The target is aspartate racemase from Lactobacillales.

Target sequence: MEHFFSIIGGMGTIATESYVRLINSRVKIKCDQDYLNYILVNDAQIPDRTAYIKDHTQPDFFPALRSDVLSQAQLKPDFFVMPCNTAHYYYNELASLTDVPFLHMMRIAIHNFIDNYPNEKRLD

Starting minibinder: SERISVLALRAHQDLQQHPDNPEIKRLVKRFIRKVQDYFLNDFDPEIEKQLDALFAEIQKAVAQ

All structures here are predicted, and every outcome comes from scoring their interfaces rather than from measurement.

## Design 1

The starting binder, the first template, takes the helix 1 swaps R3->Q/H12->F/Q16->Y. R3 has no lasting target contact. H12 lies against target F4, D78 and F79 and hydrogen-bonds to D78, while Q16 bonds to the backbone of target Y35 and N37.

The design ranks far worse. F12 adds contact with target H3, F5 and L36, but Y16 only leans on N37, and binder Q17 loses its bond to target D34. The missing hydrogen bonds may outweigh the added packing.

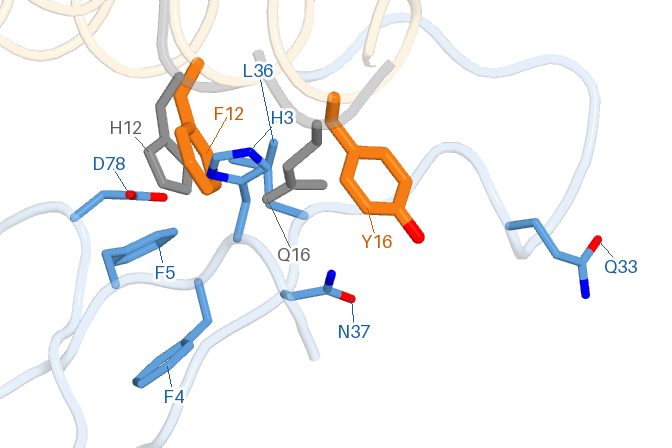
H12->F and Q16->Y near target F4, F5, N37 and D78, with old side chains gray, new ones orange and target residues blue. Throughout, dashed lines are the polar contacts of just the one model drawn; the text goes by what most predictions agree on, which may be fewer bonds.

## Design 2

In S5->L/K25->R/F39->W, binder S5 starts against target M105, and K25 grazes H3. F39, on helix 2, covers target Y91, L103, H104 and M105.

The result is inferior by the score. L5 adds target Y19, and R25 still only grazes H3. W39 hydrogen-bonds to H104 but leaves L103 and M105, and binder Q36 loses its bond to the target F102 backbone. The bulkier ring may unseat helix 2, though it is not tested alone.

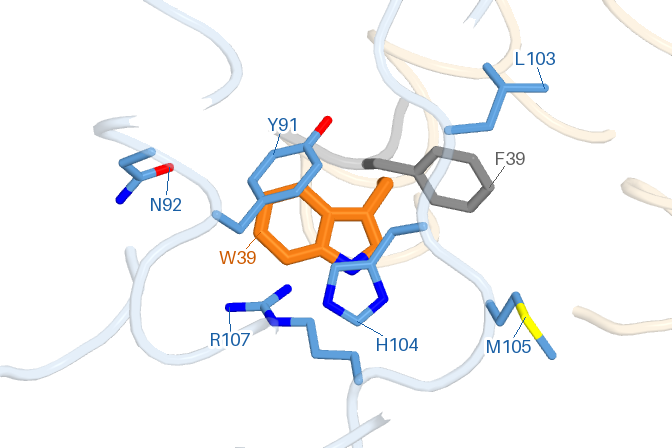
F39->W beside target Y91, L103, H104 and M105.

## Design 3

Q16->Y/I32->V/F39->L replaces the glutamine bonded to the target backbone, an isoleucine on target F79, P101 and L103, and the ring beside Y91.

The combination is predicted to be very harmful. V32 keeps the same partners, and L39 shifts toward target R107 and I108. Y16 gives up the backbone bonds and bonds to target D78, which binder H12 releases. Q16->Y, shared with design 1, is the leading suspect.

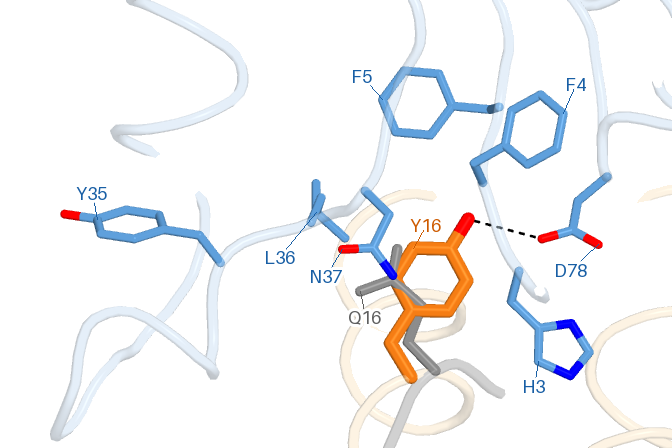
Q16->Y among target H3, F4, L36, N37 and D78.

## Design 4

L9->K changes a helix 1 leucine that nestles among target F5, I23, L36 and M105.

This swap alone ranks much worse. K9 retains only I23 and L36. The patch is hydrophobic, so it probably offers little to compensate a charged amine for leaving water.

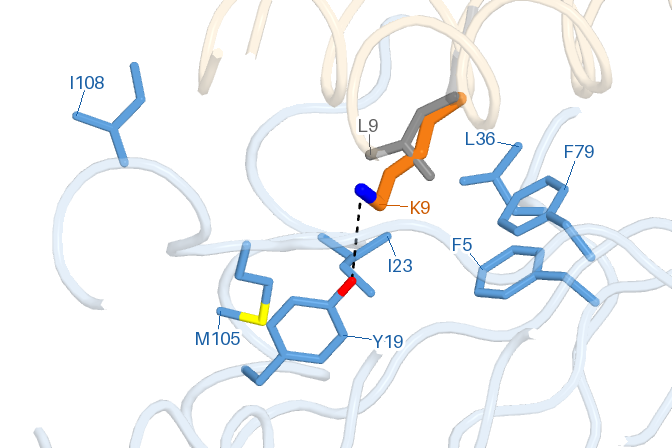
L9->K with target F5, I23, L36 and M105.

## Design 5

E2->S/L15->V/F39->L shortens three binder side chains. E2 touches target I108, L15 touches H3, and F39 spans Y91 and L103 through M105.

The swaps are predicted to be harmless, with no gain to displace the template. S2 loses contact, V15 still reaches H3, and L39 keeps L103 and H104. Position 39 apparently needs no ring, which strengthens the case against Q16->Y in design 3.

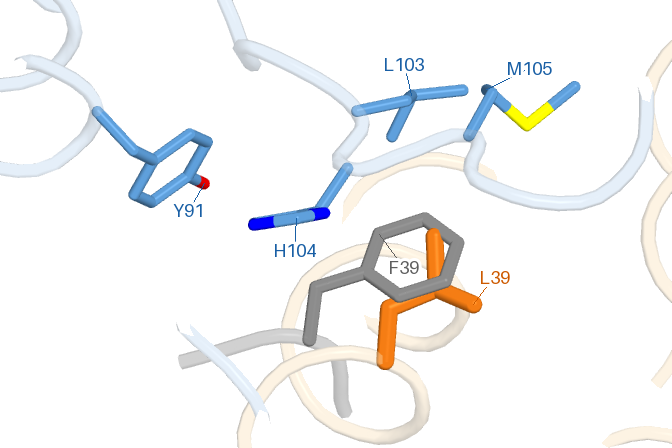
F39->L near target Y91, L103, H104 and M105.

## Design 6

The swaps are S5->Y/L9->K/L40->V. In the template, S5 meets target M105, L9 occupies the hydrophobic patch around I23 and L36, and L40 rests on Y91.

By the score, the design is far inferior. Y5 extends along target M105 through R107 and V40 keeps Y91, but K9 holds only L36. Binder Q36 also loses its backbone bond to target F102. The lysine, very harmful alone, could account for the whole drop.

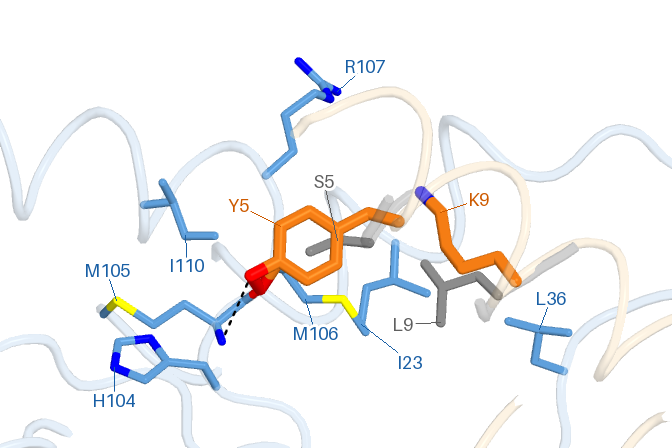
S5->Y and L9->K near target I23, L36, M105 and R107.

## Design 7

Q16->N removes one methylene from the binder side chain that packs against target L36 and N37 and bonds to the Y35 and N37 backbone.

It ranks worse. N16 only brushes target H3 and N37, and both bonds disappear. With the tyrosine results, this suggests that the site needs an amide at glutamine's reach.

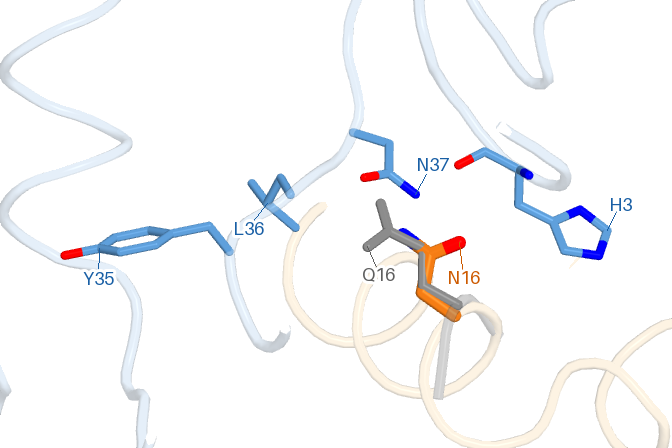
Q16->N beside target Y35, L36 and N37.

## Design 8

L9->P/R33->Y/L40->A alters the leucine in the hydrophobic patch, an arginine bonded to the target D99 backbone, and the leucine on target Y91.

Together the swaps are predicted to be harmful. P9 keeps target F5 and I23 but loses L36 and M105. Y33 trades the hydrogen bond for packing on P101, and A40 loses contact. Binder S5, V6 and R10 find new partners, so proline may distort helix 1, but any of the swaps could contribute.

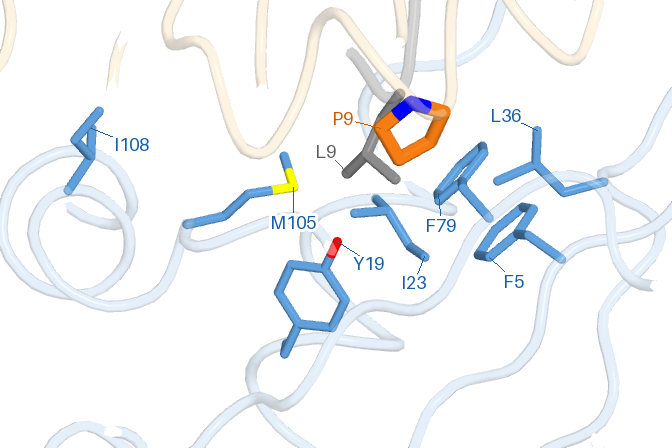
L9->P with target F5, I23, L36 and M105.

## Design 9

H12->F now appears alone. The binder histidine sits against target F4, D78 and F79, with a hydrogen bond to D78.

The design ranks better and becomes the template. F12 keeps those neighbors and adds target H3, F5 and L36, while binder Q16 gains a bond to N37. Broader packing in this aromatic pocket seems worth more than the D78 bond. The loss in design 1 therefore probably comes from its other swaps, most plausibly Q16->Y.

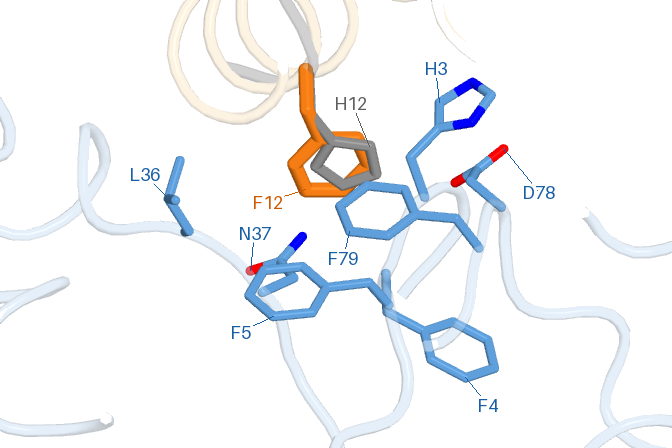
H12->F among target H3, F4, F5, L36, D78 and F79.

## Design 10

S5->E puts an acid in place of the small binder residue next to target M105.

The ranking hardly moves, and the swap is not kept. E5 packs against target M105 and R107 and bonds to the M106 and R107 backbone. These bonds may only repay the cost of stripping water from the carboxylate.

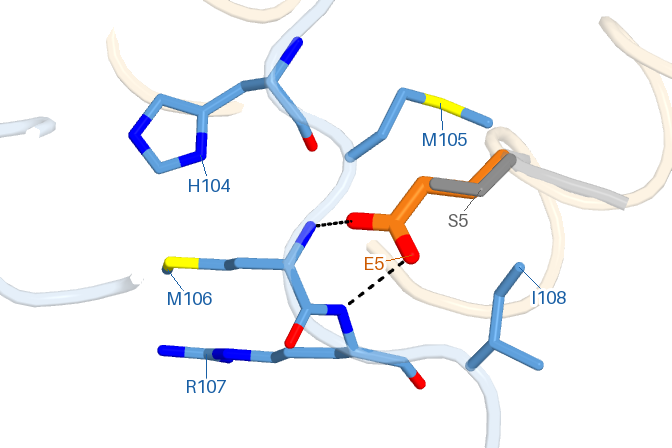
S5->E alongside target M105, M106 and R107.

## Design 11

In S1->N/I32->Y/F39->Y, binder S1 begins just touching target R107. I32 sits on F79, P101 and L103, and F39 on Y91 and L103 through M105.

The prediction is that these swaps are very harmful. N1 makes no stable contact. Y32 exchanges target L103 for D78, and Y39 bonds to the H104 backbone but loses M105. Two larger side chains may crowd helix 2, although the contacts do not clearly explain so large a drop.

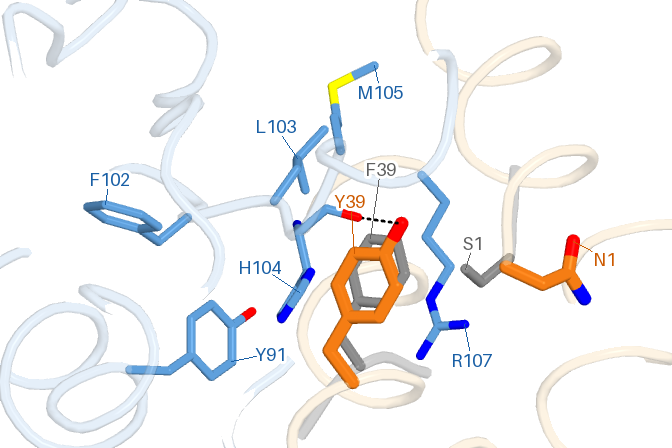
F39->Y and S1->N with target Y91, L103, H104 and R107.

## Design 12

Next is L7->Q/Q17->N/F39->D. Binder L7 has no regular partner, Q17 hydrogen-bonds to target D34, and F39 lies over Y91, L103 and their neighbors.

The design ranks about level with the template, which stays. Q7 and D39 make no lasting contact, and N17 only skims target Q33 and D34. Binder R10 gains a bond to the target R26 backbone. Unless that offsets the losses, positions 17 and 39 matter less than their contacts suggest.

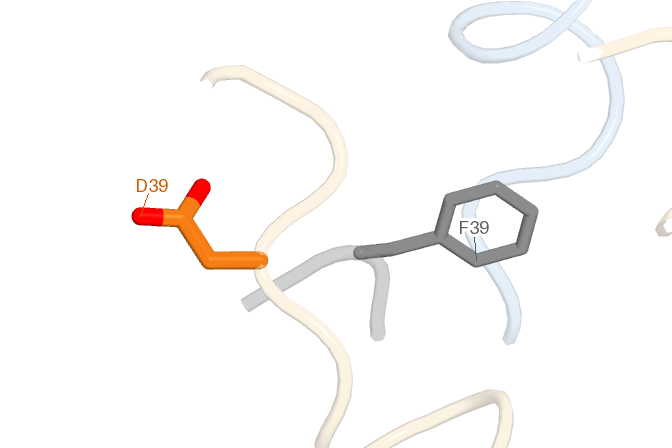
F39->D, with the old binder overlaid on the new pose and no target residue near enough to draw.

## Design 13

S5->F/R10->L/F43->G changes the serine beside target M105, an arginine without a firm contact, and a loop residue that grazes target R107.

This design is superior by the score, and all three swaps carry forward. Binder F5 packs against target Y19, I23 and V81, L10 lightly touches R26 and V27, and G43 is free of the target. Binder L9 loses M105 and I32 loses L103. Burial of the new ring is a plausible source of the gain, but no design isolates it.

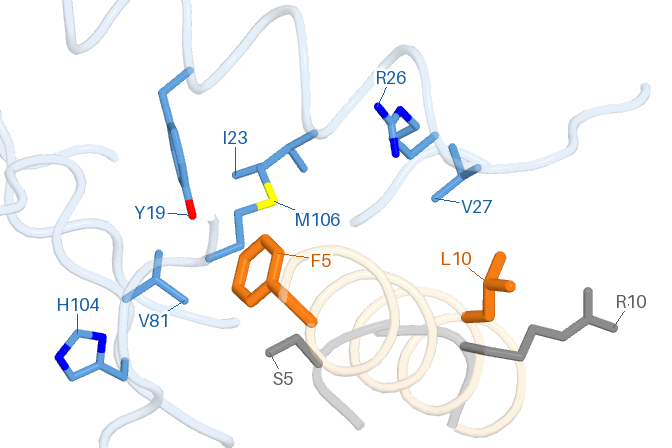
S5->F and R10->L near target Y19, I23, R26, V27 and V81.

## Design 14

E2->P replaces a binder glutamate that, in this template, forms a salt bridge with target R26.

The swap is predicted to be harmless but no improvement, and is set aside. P2 has no persistent contact. The salt bridge probably contributes little, as is common near a flexible chain end.

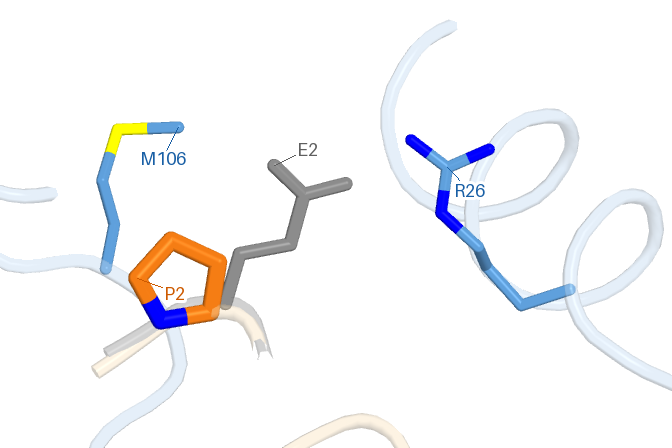
E2->P with target R26 and M106.

## Design 15

D20->G/N21->S/Q59->K changes two binder loop residues and one on helix 3, none in regular contact with the target.

The score is essentially unchanged, so the template stays. The new residues also lie off the interface. Elsewhere, binder E2 and L10 gain packing and Q16 loses a bond to target N37, with no evident net effect.

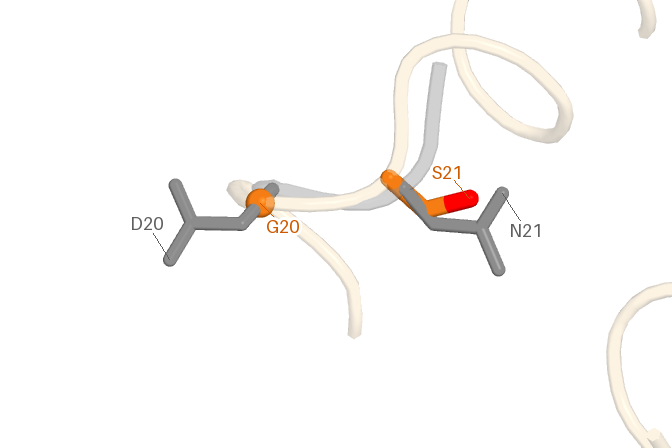
D20->G and N21->S, with no target residue close enough to show.

## Design 16

For L9->I/I32->V/R33->Y, the template has L9 on target I23 and L36, and I32 on F79 and P101. R33 touches P101 and bonds to the D99 backbone.

The design ranks worse. V32 and Y33 preserve those contacts, but I9 loses I23 and binder F12 loses L36. Isoleucine branches closer to the backbone and may fit the patch less well than leucine, though the helix 2 swaps cannot be cleared.

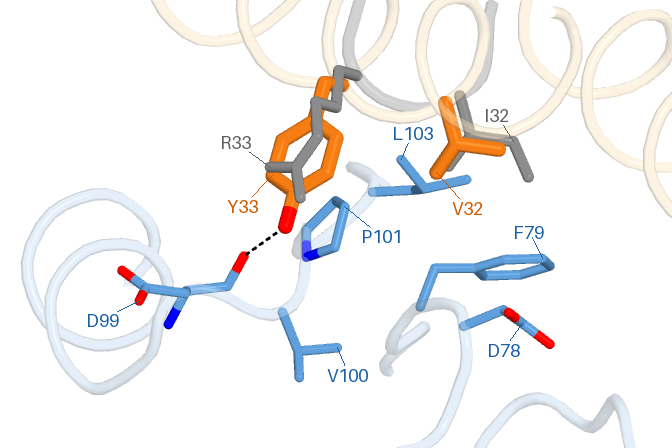
I32->V and R33->Y near target F79, D99 and P101.

## Design 17

F5->Y/V6->A/L15->F acts on helix 1, where binder F5 contacts target Y19, I23 and V81, V6 contacts R26, and L15 contacts H3.

It is markedly inferior by the score. Y5 leaves its partners for target M105, A6 moves to F113, and F15 stays on H3. Binder F12 loses L36 and Q16 loses a bond to N37. The hydroxyl may suit the nonpolar site poorly, but the other swaps could also shift the helix.

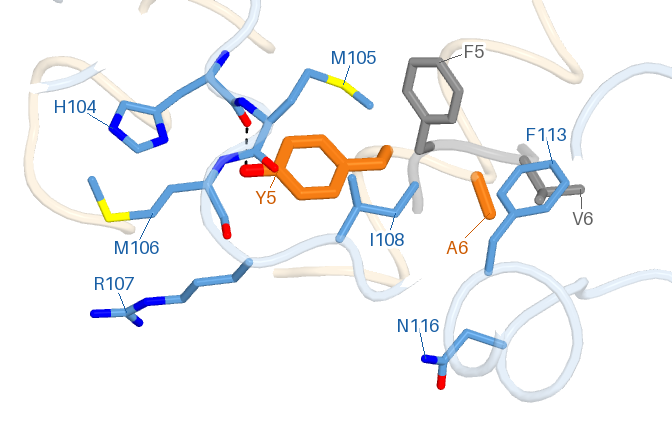
F5->Y and V6->A with target M105, R107 and F113.

## Design 18

In S1->M/V6->T/V35->A, binder S1 starts at the edge of target R107, V6 on R26, and V35 on L103.

The set is predicted to be helpful and becomes the template. M1 packs against target L22, I23 and R26, T6 keeps R26, and A35 only grazes L103. Binder E2 trades its salt bridge for a backbone-to-backbone bond with target M105, and binder F5 gains L103. Methionine may anchor the N-terminus while alanine makes room for the ring, but the effects are not separated.

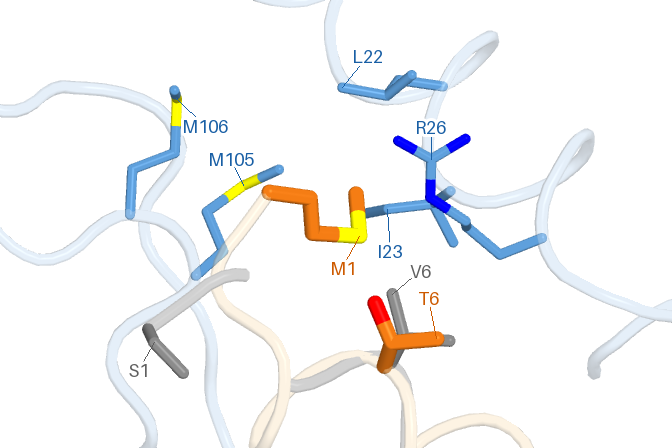
S1->M and V6->T near target L22, I23, R26 and M105, with the old binder overlaid on the new pose.

## Design 19

F5->Y/F12->Y/K25->P adds hydroxyls to two binder rings and puts proline in helix 2. Binder F5 lies on target V81, L103 and M105, F12 fills the pocket by F4 and F79, and K25 grazes H3.

The design ranks far worse. Y5 exchanges target M105 for Y19, Y12 adds bonds to D78 and the F4 backbone, and P25 loses contact. Binder E2 loses its backbone bond to M105. Buried hydroxyls or a disturbed helix could each be responsible.

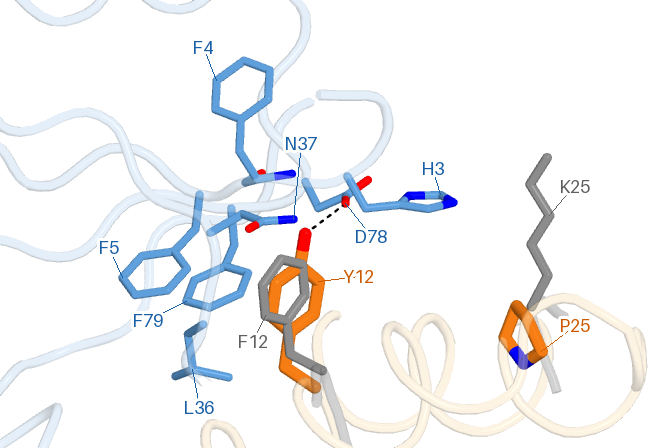
F12->Y and K25->P with target H3, F4, D78 and F79.

## What the target favors

The best is design 18, which ranks far better than the start and has a confidently predicted interface. It carries S1->M/S5->F/V6->T/R10->L/H12->F/V35->A/F43->G.

Final sequence: MERIFTLALLAFQDLQQHPDNPEIKRLVKRFIRKAQDYFLNDGDPEIEKQLDALFAEIQKAVAQ

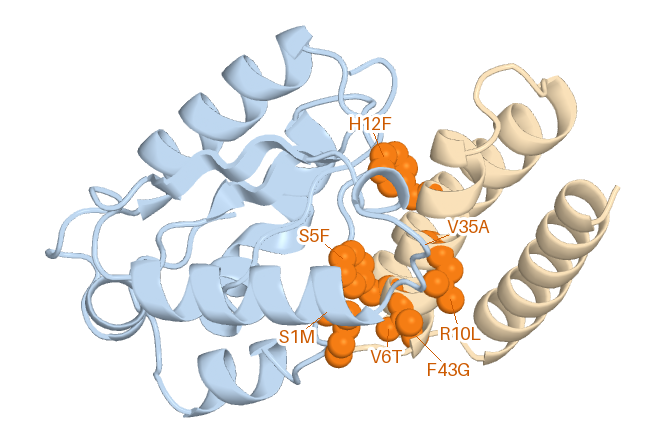
The whole final complex, with the target pale blue, the binder pale orange and side chains that differ from the start as orange spheres.

Single swaps give the firmest evidence, all on binder helix 1. The predictions favor leucine at 9 against target I23 and L36, phenylalanine at 12 among target F4, F5 and F79, and glutamine at 16 reaching the target Y35 and N37 backbone. Binder Q13 also bonds to the backbone of target K28 and D34, but is never varied.

Combined swaps support hydrophobic residues near the N-terminus: methionine at 1 against target L22 and I23, and phenylalanine at 5 against V81, L103 and M105. On helix 2, the best design keeps I32, R33, Q36 and L40, which cover target F79, Y91 and D99 through L103, though none is tested alone. Binder positions 2, 17 and 39 can lose side-chain contacts at little predicted cost.

The predictions argue against lysine at 9 and against shortening Q16. Less directly, they disfavor proline or isoleucine at 9, tyrosine at 5 or 16, and larger rings at 32 or 39. Added hydrogen bonds are no guarantee of better predicted binding, and this target seems to favor well-fitted nonpolar side chains flanked by glutamines that reach its backbone.